Target, an ERCC4 domain-containing protein from bacteria: MRIIQDSREQAPYAFAGPRYEGVEVEAGTLTVGDYSLAGLADRVAVERKELTDLVQCLGRERERFERELQRGAALDAFVVVVEASWADLAGGQYRSRLNPHAACQSVAAFMGRYRVPFLFAGSRTAAEYVTWSFLRQYLESARRRWRSIVKAHGNDKETAA

Starting binder, a 63-residue minibinder: MTNKEIVDIIVDYGLEGLDSLLESLGLSQFESLSVVAHAISAKENGEPFDFKEALKEAKEAFS

This is the structural model for those sequences.
């Protein structure tokens, strides 16, 4: 599985060790998100957020972030993966003066308005796993769809299943 | 399912086994990923994994 990592990503996941065996990571330029799949960059993306970055996106960077969510929502699959828990956000475990209740309400509003899931993974280790698993599941779904199309349209050359 | 049964699945089949089991039990993709993320984070923090609480939080987030 070939994961595209956006070349601007400042804290890249390694996907190292037996859990991620067979993962190849390549740098690339993504129009949306921080992670995608080779050949599917226009279809699937993951946006990585540290809690501090998320809080900035809910406050002073709000309009820019909403435009980013609109772009992500246009993909076939898109998720914001947060390297913190919902409890961290709700408990105000950040330096900004953004009210924790207002922050939670904003995230809930964005999920509903843009139909973009936010997954609070609780940690960076969990966020790496979720990013890998989400992309792997999308790739398997895409492969299944392709096999179904080939079967229905009678091209034996592409029916390698 | 009990917390013990879920912990046994993680020991025997890893996180991919847990993720697959949760999907087979009818959880949505994001509900399942959220529960697995909670299990990983609990282990990293040295905390016991509470499956019932993780499932409740996932349902509230993605239902």
């Amino acid at each position: 599985m070939r994961i595209i990592q956006d070349s601007r990503e400042q804290a890249p996941y390694a996907f190292a060790g037996p859990r991620y065996e067979g993962v190849e990571v390549e740098a690339g330029t993504l129009t949306v998100g921080d992670y995608s799949l080779a050949g599917l960059a226009d279809r699937v993306a993951v946006e990585r957020k540290e809690l501090t970055d998320l809080v900035q996106c809910l406050g002073r960077e709000r309009e820019r972030f909403e435009r980013e969510l609109q772009r992500g929502a246009a993909l076939d699959a898109f998720v914001v993966v947060v390297e913190a828990s919902w409890a961290d956000l709700a408990g105000g475990q950040y330096r900004s003066r953004l009210n924790p209740h207002a922050a939670c309400q904003s995230v809930a509003a964005f999920m509903g308005r843009y139909r973009v899931p936010f997954l609070f993974a609780g940690s960076r280790t969990a966020a790496e796993y979720v990013t890998w698993s989400f992309l792997r599941q999308y790739l398997e779904s895409a492969r299944r769809r392709w096999r179904s199309i080939v079967k229905a349209h009678g091209n034996d050359k592409e029916t390698a299943a | 399912m009990t917390n013990k049964e879920i912990v046994d699945i993680i020991v025997d089949y890893g996180l991919e086994g847990l993720d697959s089991l949760l999907e087979s039990l009818g959880l949505s993709q994001f509900e399942s990923l959220s529960v697995v993320a909670h299990a990983i984070s609990a282990k990293e923090n040295g905390e016991p994994f509470d499956f019932k609480e993780a499932l409740k939080e996932a349902k509230e987030a993605f239902s």

The site on the target combines strand residues Val79, Phe118 and Leu119, the Ala121–Ser123 loop, and a helical stretch from Thr125 to Gln137. Every structure and outcome here is computed; none of these binders has been made or assayed. Each design makes substitutions in the running best, initially the starting binder, and is compared with it.

What happens with Leu33Trp and Ser41Leu, both in the binder's third helix? Leu33 nestles among the target's Leu119, Val130 and Phe134, while Ser41 hydrogen-bonds to its Ser123 side chain and the backbone of Ala121 and Ser123. The pair is predicted to destabilize the complex greatly, and no reliable binding arrangement emerges. Tryptophan may be too bulky, and leucine's side chain cannot hydrogen-bond, but either could be responsible.

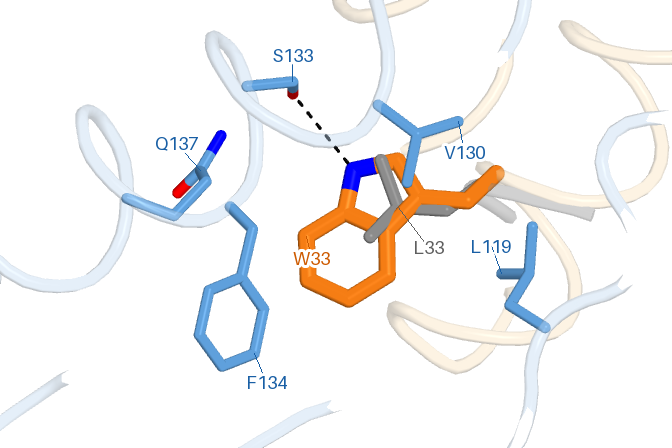
Leu33Trp, with the old side chain gray, the new one orange, and target residues including Leu119, Val130 and Phe134 blue. In every panel, a dashed line is a polar contact in that particular model; the text follows the consensus of the predictions, so the two can differ.

How does Ala37Gly fare, one helical turn from Leu33? Ala37 rests against the target's Ala121. The modelled interaction gets much weaker. Glycine only grazes target Ala121 and Ala126, and binder Leu15 loses its backbone hydrogen bond to target Tyr129. Removing the methyl group probably leaves a gap and loosens the helix.

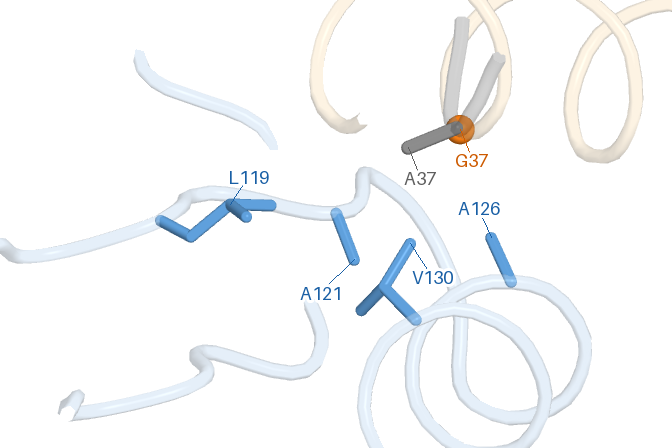
Ala37Gly beside target Leu119, Ala121, Ala126 and Val130.

What do Ser41Asn and Glu44Tyr do together? Ser41 bonds to the target's loop, and Glu44, a turn further along, hydrogen-bonds to target Ser123 and Thr125. They are predicted to weaken binding sharply, leaving the binder's placement uncertain. An aromatic ring may be a poor replacement for a carboxylate facing hydroxyl groups, though this design cannot separate the substitutions.

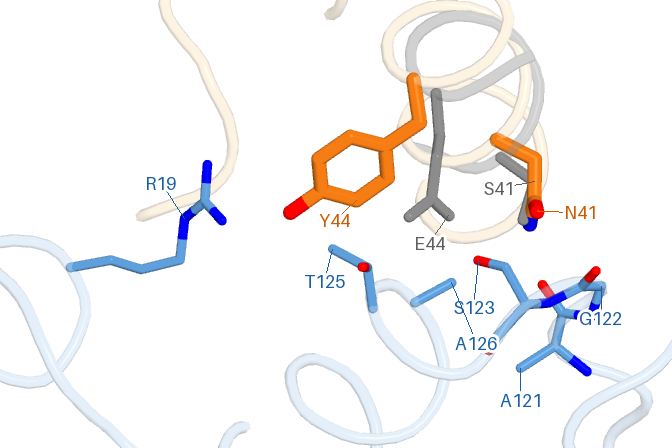
Ser41Asn and Glu44Tyr, laid onto the earlier design's pose, near target Ala121, Ser123 and Thr125.

What about His38Glu with Ser41Asp? His38 has no lasting target contact, whereas Ser41 bonds to the loop and touches target Gly122. A large destabilization of the complex is predicted. Glu38 stays clear of the target, and Asp41 still touches Gly122 but forms no hydrogen bonds. Binder Asp19 also loses its salt bridge to target Arg136. The loop may need a hydrogen-bond donor, which charged aspartate lacks, although Glu38 could contribute.

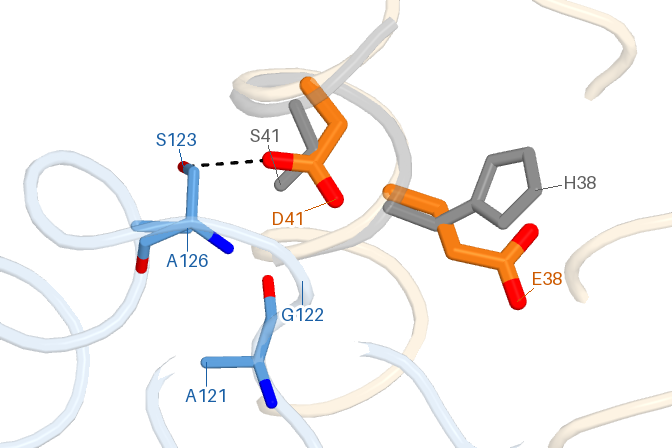
Ser41Asp and His38Glu near target Ala121, Gly122 and Ser123.

How do Asp19Asn and Phe30Tyr compare with the running best? Asp19, in the second helix, hydrogen-bonds to the target's Ser133 and Gln137 and pairs with its Arg136. Phe30, in the third, lies against target Val79, Pro117 and Phe134. The modelled interaction gets weaker. Tyr30 keeps those neighbors while Asn19 makes only glancing contact, which casts suspicion on position 19.

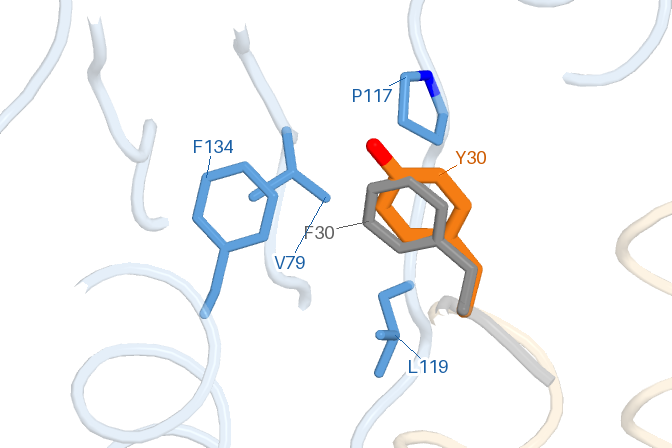
Phe30Tyr among target Val79, Pro117, Leu119 and Phe134.

What follows from Glu16Ala and Glu23Lys, both in the second helix? Glu16 leans on the target's Trp132 and bonds through its backbone to Tyr129; Glu23 hydrogen-bonds to target Gln137. Predicted binding is essentially unchanged, and the running best stays. Lys23 keeps the bond to Gln137, while Ala16 merely brushes Tyr129. Neither glutamate seems essential, though the contacts do not explain why binder Asp19 can lose its salt bridge here without a net cost.

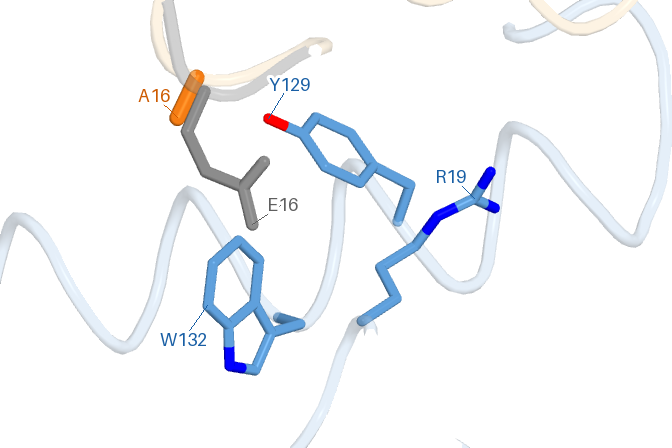
Glu16Ala near target Arg19, Tyr129 and Trp132.

What is the effect of Phe30Glu with Ala61Lys? Phe30 covers the target's Val79, Pro117 and Phe134, and Ala61, in the fourth helix, has no regular partner. The complex is predicted to be strongly destabilized, with no dependable docking position. Burying a charge against that nonpolar patch is the likelier cause, though Lys61 is not tested separately.

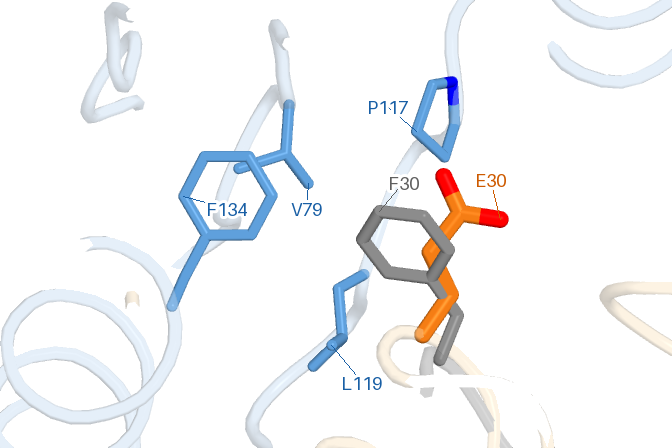
Phe30Glu, laid onto the earlier design's pose, with target Val79, Pro117 and Phe134.

How does a design with Phe30Met and Phe62Leu behave? Phe30 sits on the same patch, and Phe62, in the fourth helix, lies against the target's Phe118 and Leu119. Binding is predicted to weaken substantially. Met30 no longer reaches target Val79, and Leu62 only skims target Met111 and Phe118. Both replacements are hydrophobic, so the shape of one or both rings probably matters.

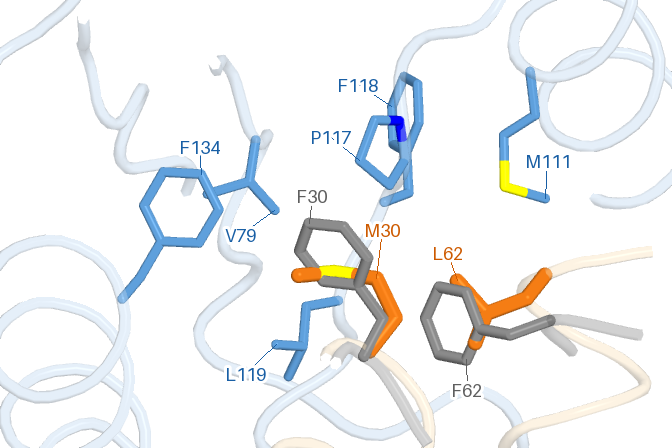
Phe30Met and Phe62Leu near target Val79, Pro117, Phe118 and Phe134.

What does Phe30Ser do by itself? The original ring contacts the target's Val79, Pro117 and Phe134. The modelled interaction gets far weaker, and the binder finds no convincing placement. This ties the loss to position 30, where a small polar side chain presumably leaves the hydrophobic patch unfilled.

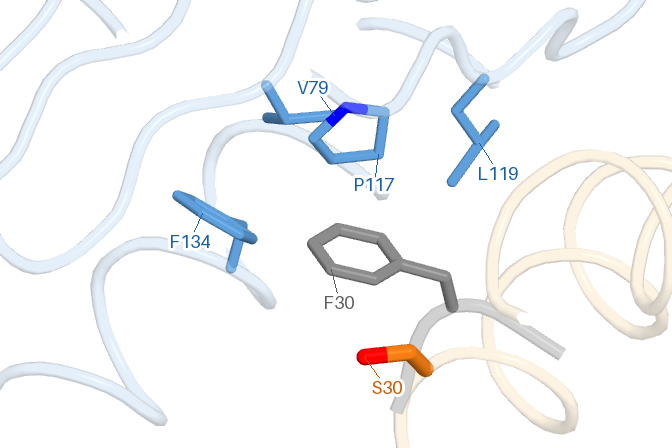
Phe30Ser facing target Val79, Pro117 and Phe134.

And Asp19Asn alone? Asp19 engages the target's Ser133, Arg136 and Gln137. The substitution is predicted to weaken binding. Asn19 has nearly the same shape but no charge, and loses both the salt bridge and the hydrogen bonds, suggesting that the carboxylate holds these partners. This is enough to account for the earlier result with Phe30Tyr, so tyrosine may be tolerated there.

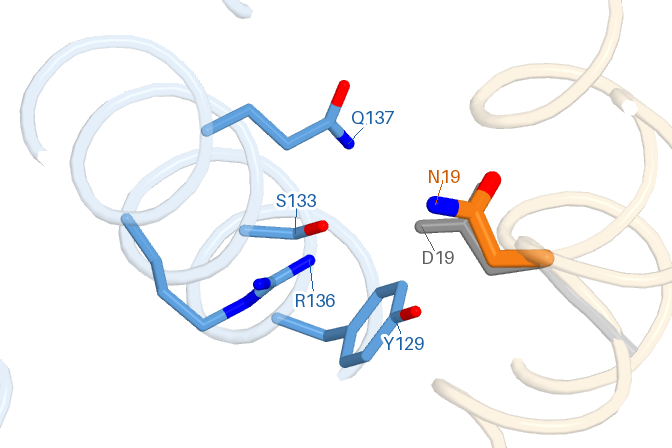
Asp19Asn beside target Ser133, Arg136 and Gln137.

Where does Phe62His lead? Phe62 rests on the target's strand residues Phe118 and Leu119. It is predicted to destabilize the complex severely. His62 hardly reaches Phe118 and loses Leu119. Histidine is aromatic too, but probably too small and polar for this surface.

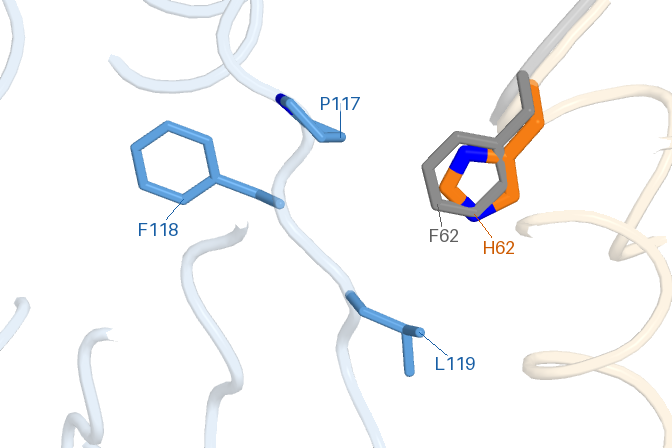
Phe62His near target Pro117, Phe118 and Leu119.

What comes of Asp19Glu with Glu44Arg? Asp19 bonds to the target's Ser133, Arg136 and Gln137, and Glu44 to its Ser123 and Thr125. The modelled interaction weakens greatly. Glu19 keeps its partners and adds target Tyr129, whereas Arg44 loses its hydrogen bonds. The likelier culprit is therefore arginine, which cannot accept hydrogen bonds as a carboxylate does.

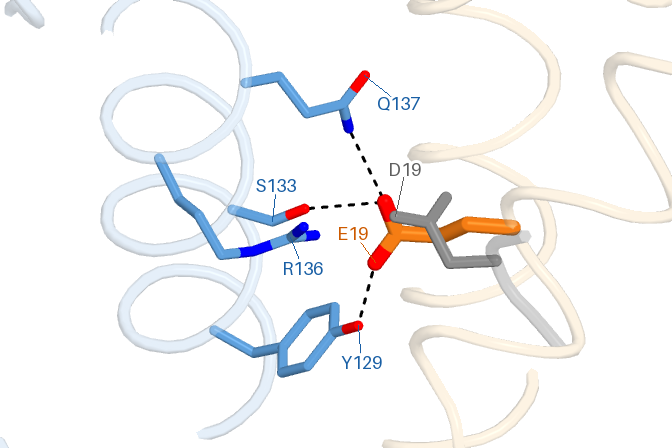
Asp19Glu with target Tyr129, Ser133, Arg136 and Gln137.

What does the isomer swap Ile40Leu do? Ile40, in the third helix, fits against the target's Thr125, Ala126 and Tyr129. Weaker binding is predicted. Leu40 loses Thr125, and binder Phe62 slips off target Phe118. Branching close to the backbone seems to suit this spot better.

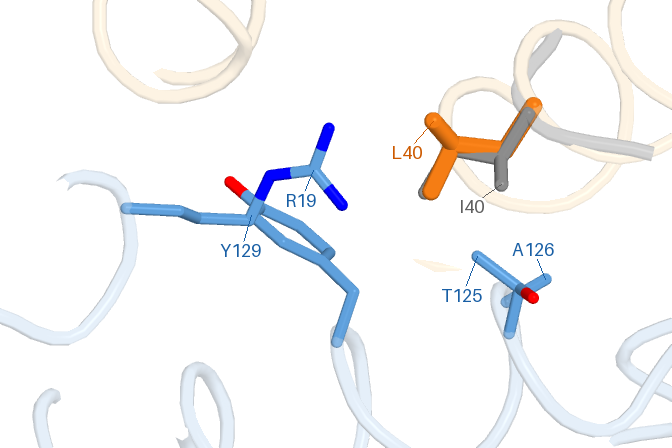
Ile40Leu against target Thr125, Ala126 and Tyr129.

How do Val36Ile and Ser41Phe fare? Val36, also in the third helix, touches the target's Tyr129, and Ser41 bonds to its loop. Together they are predicted to destabilize the complex. Ile36 keeps Tyr129, and Phe41 contacts target Gly122 without hydrogen bonding. The ring apparently finds room, so the lost bonds are a plausible cause, though the substitutions are not isolated.

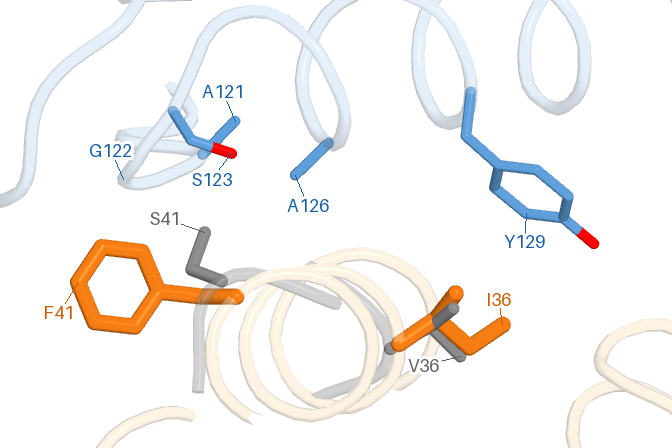
Ser41Phe and Val36Ile near target Gly122, Ser123 and Tyr129.

What happens with Gln29Asp and Phe62Met? Gln29, in the third helix, lies along the target's Phe134 and hydrogen-bonds to its Gln137; Phe62 covers target Phe118 and Leu119. The modelled interaction gets much weaker, with no trustworthy arrangement of the chains. Aspartate may be too short and charged to lie against Phe134, and methionine lacks a flat ring; either could matter.

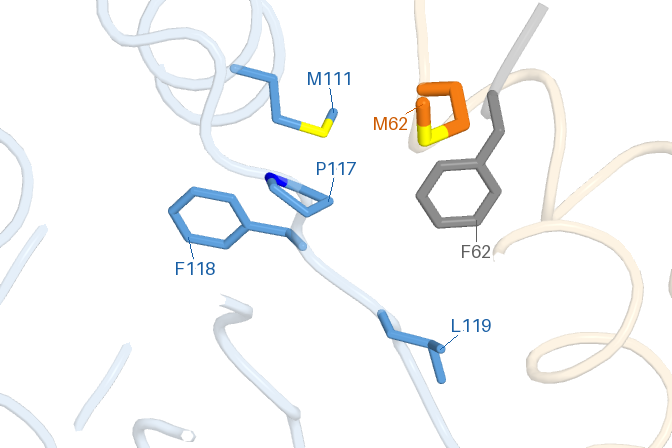
Phe62Met near target Met111, Phe118 and Leu119.

What about Ser41Asn with Ala61Arg? Ser41 hydrogen-bonds to the target's Ala121 and Ser123, while Ala61 makes no consistent contact. The pair is predicted to stabilize the complex and becomes the running best. Asn41 keeps bonds to the Ala121 backbone and to Ser123, and Arg61 reaches target Trp86. Asparagine can donate hydrogen bonds, and arginine stacks well on aromatic rings, but neither earns the credit alone. The result also points to Glu44Tyr as the problem in the earlier Ser41Asn design.

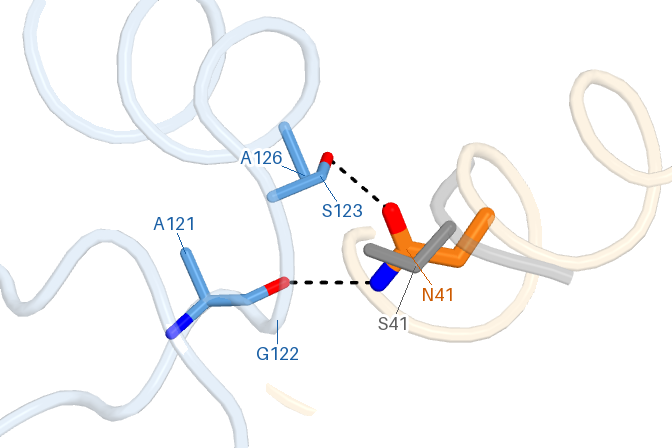
Ser41Asn beside target Ala121, Gly122 and Ser123.

With Asn41 and Arg61 carried forward, what does Val7Leu do? Val7, in the first helix, makes no steady contact with the target. The modelled interaction stays about the same, and valine is retained. Leu7 is also away from the interface, where a conservative swap plausibly matters little.

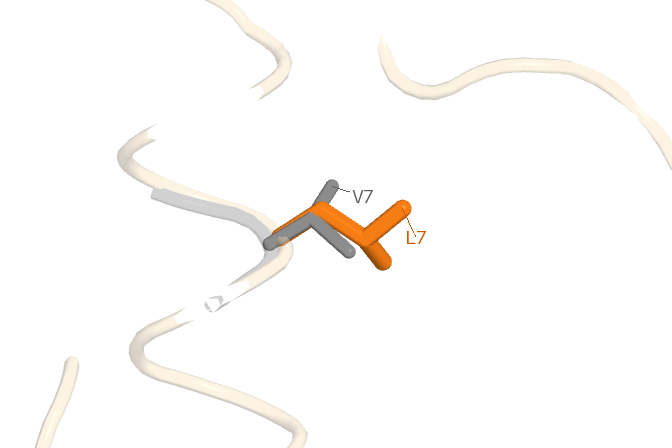
Val7Leu, with no target residue close enough to be drawn.

How does Asp50Ser fare? Asp50 lies in a binder loop and has no persistent target partner. The substitution is predicted to strengthen binding, and this design becomes the running best. Ser50 has no partner either, so the contacts do not explain the gain.

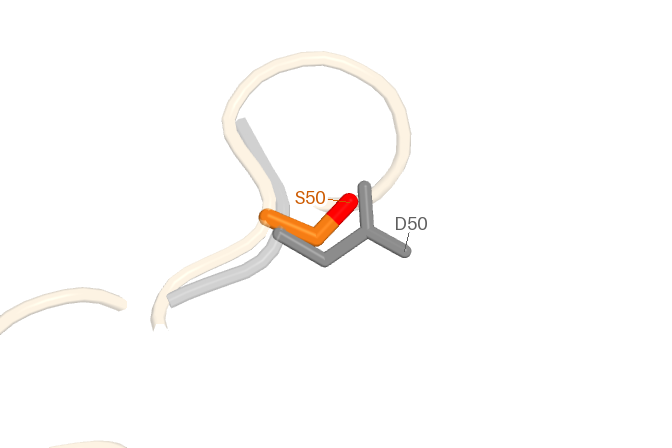
Asp50Ser, with no target residue near enough to be shown.

The best design overall carries Ser41Asn, Asp50Ser and Ala61Arg. It has a confidently modelled interface and is predicted to bind more strongly than the starting binder.

Its sequence: MTNKEIVDIIVDYGLEGLDSLLESLGLSQFESLSVVAHAINAKENGEPFSFKEALKEAKERFS

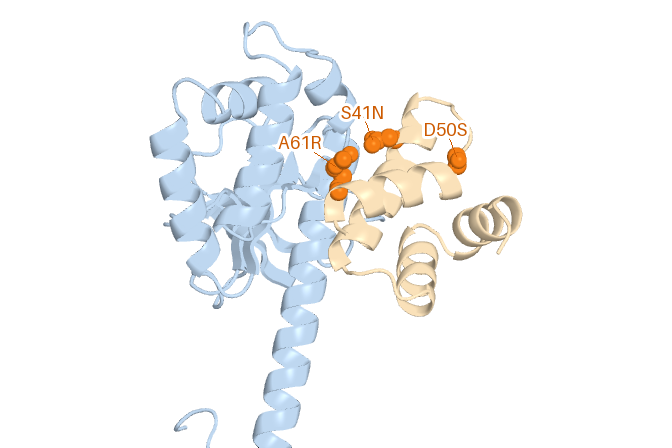
The whole final complex, with the target pale blue, the binder pale orange, and side chains that differ from the start as orange spheres.

Against this target, the predictions favor a closely fitted hydrophobic face. Binder Phe30 covers target Val79, Pro117 and Phe134, and binder Phe62 covers target Phe118 and Leu119; both positions appear to need a large, mostly nonpolar ring. The third helix completes this face with Gln29, Leu33, Val36, the small Ala37 and the branched Ile40.

Around it, the predictions favor an acid at binder position 19 facing target Arg136, a small hydrogen-bond donor at 41 for the target's loop, and glutamate at 44 for target Ser123 and Thr125. Arg61 against target Trp86, introduced together with Asn41, and Ser50 are worth keeping. They argue against serine at 30, histidine at 62, glycine at 37, leucine at 40 and neutralizing Asp19. Less certainly, since these come only in pairs, they disfavor a charge at 30, extra bulk at 33, an acidic or nonpolar residue at 41, and replacing Glu44.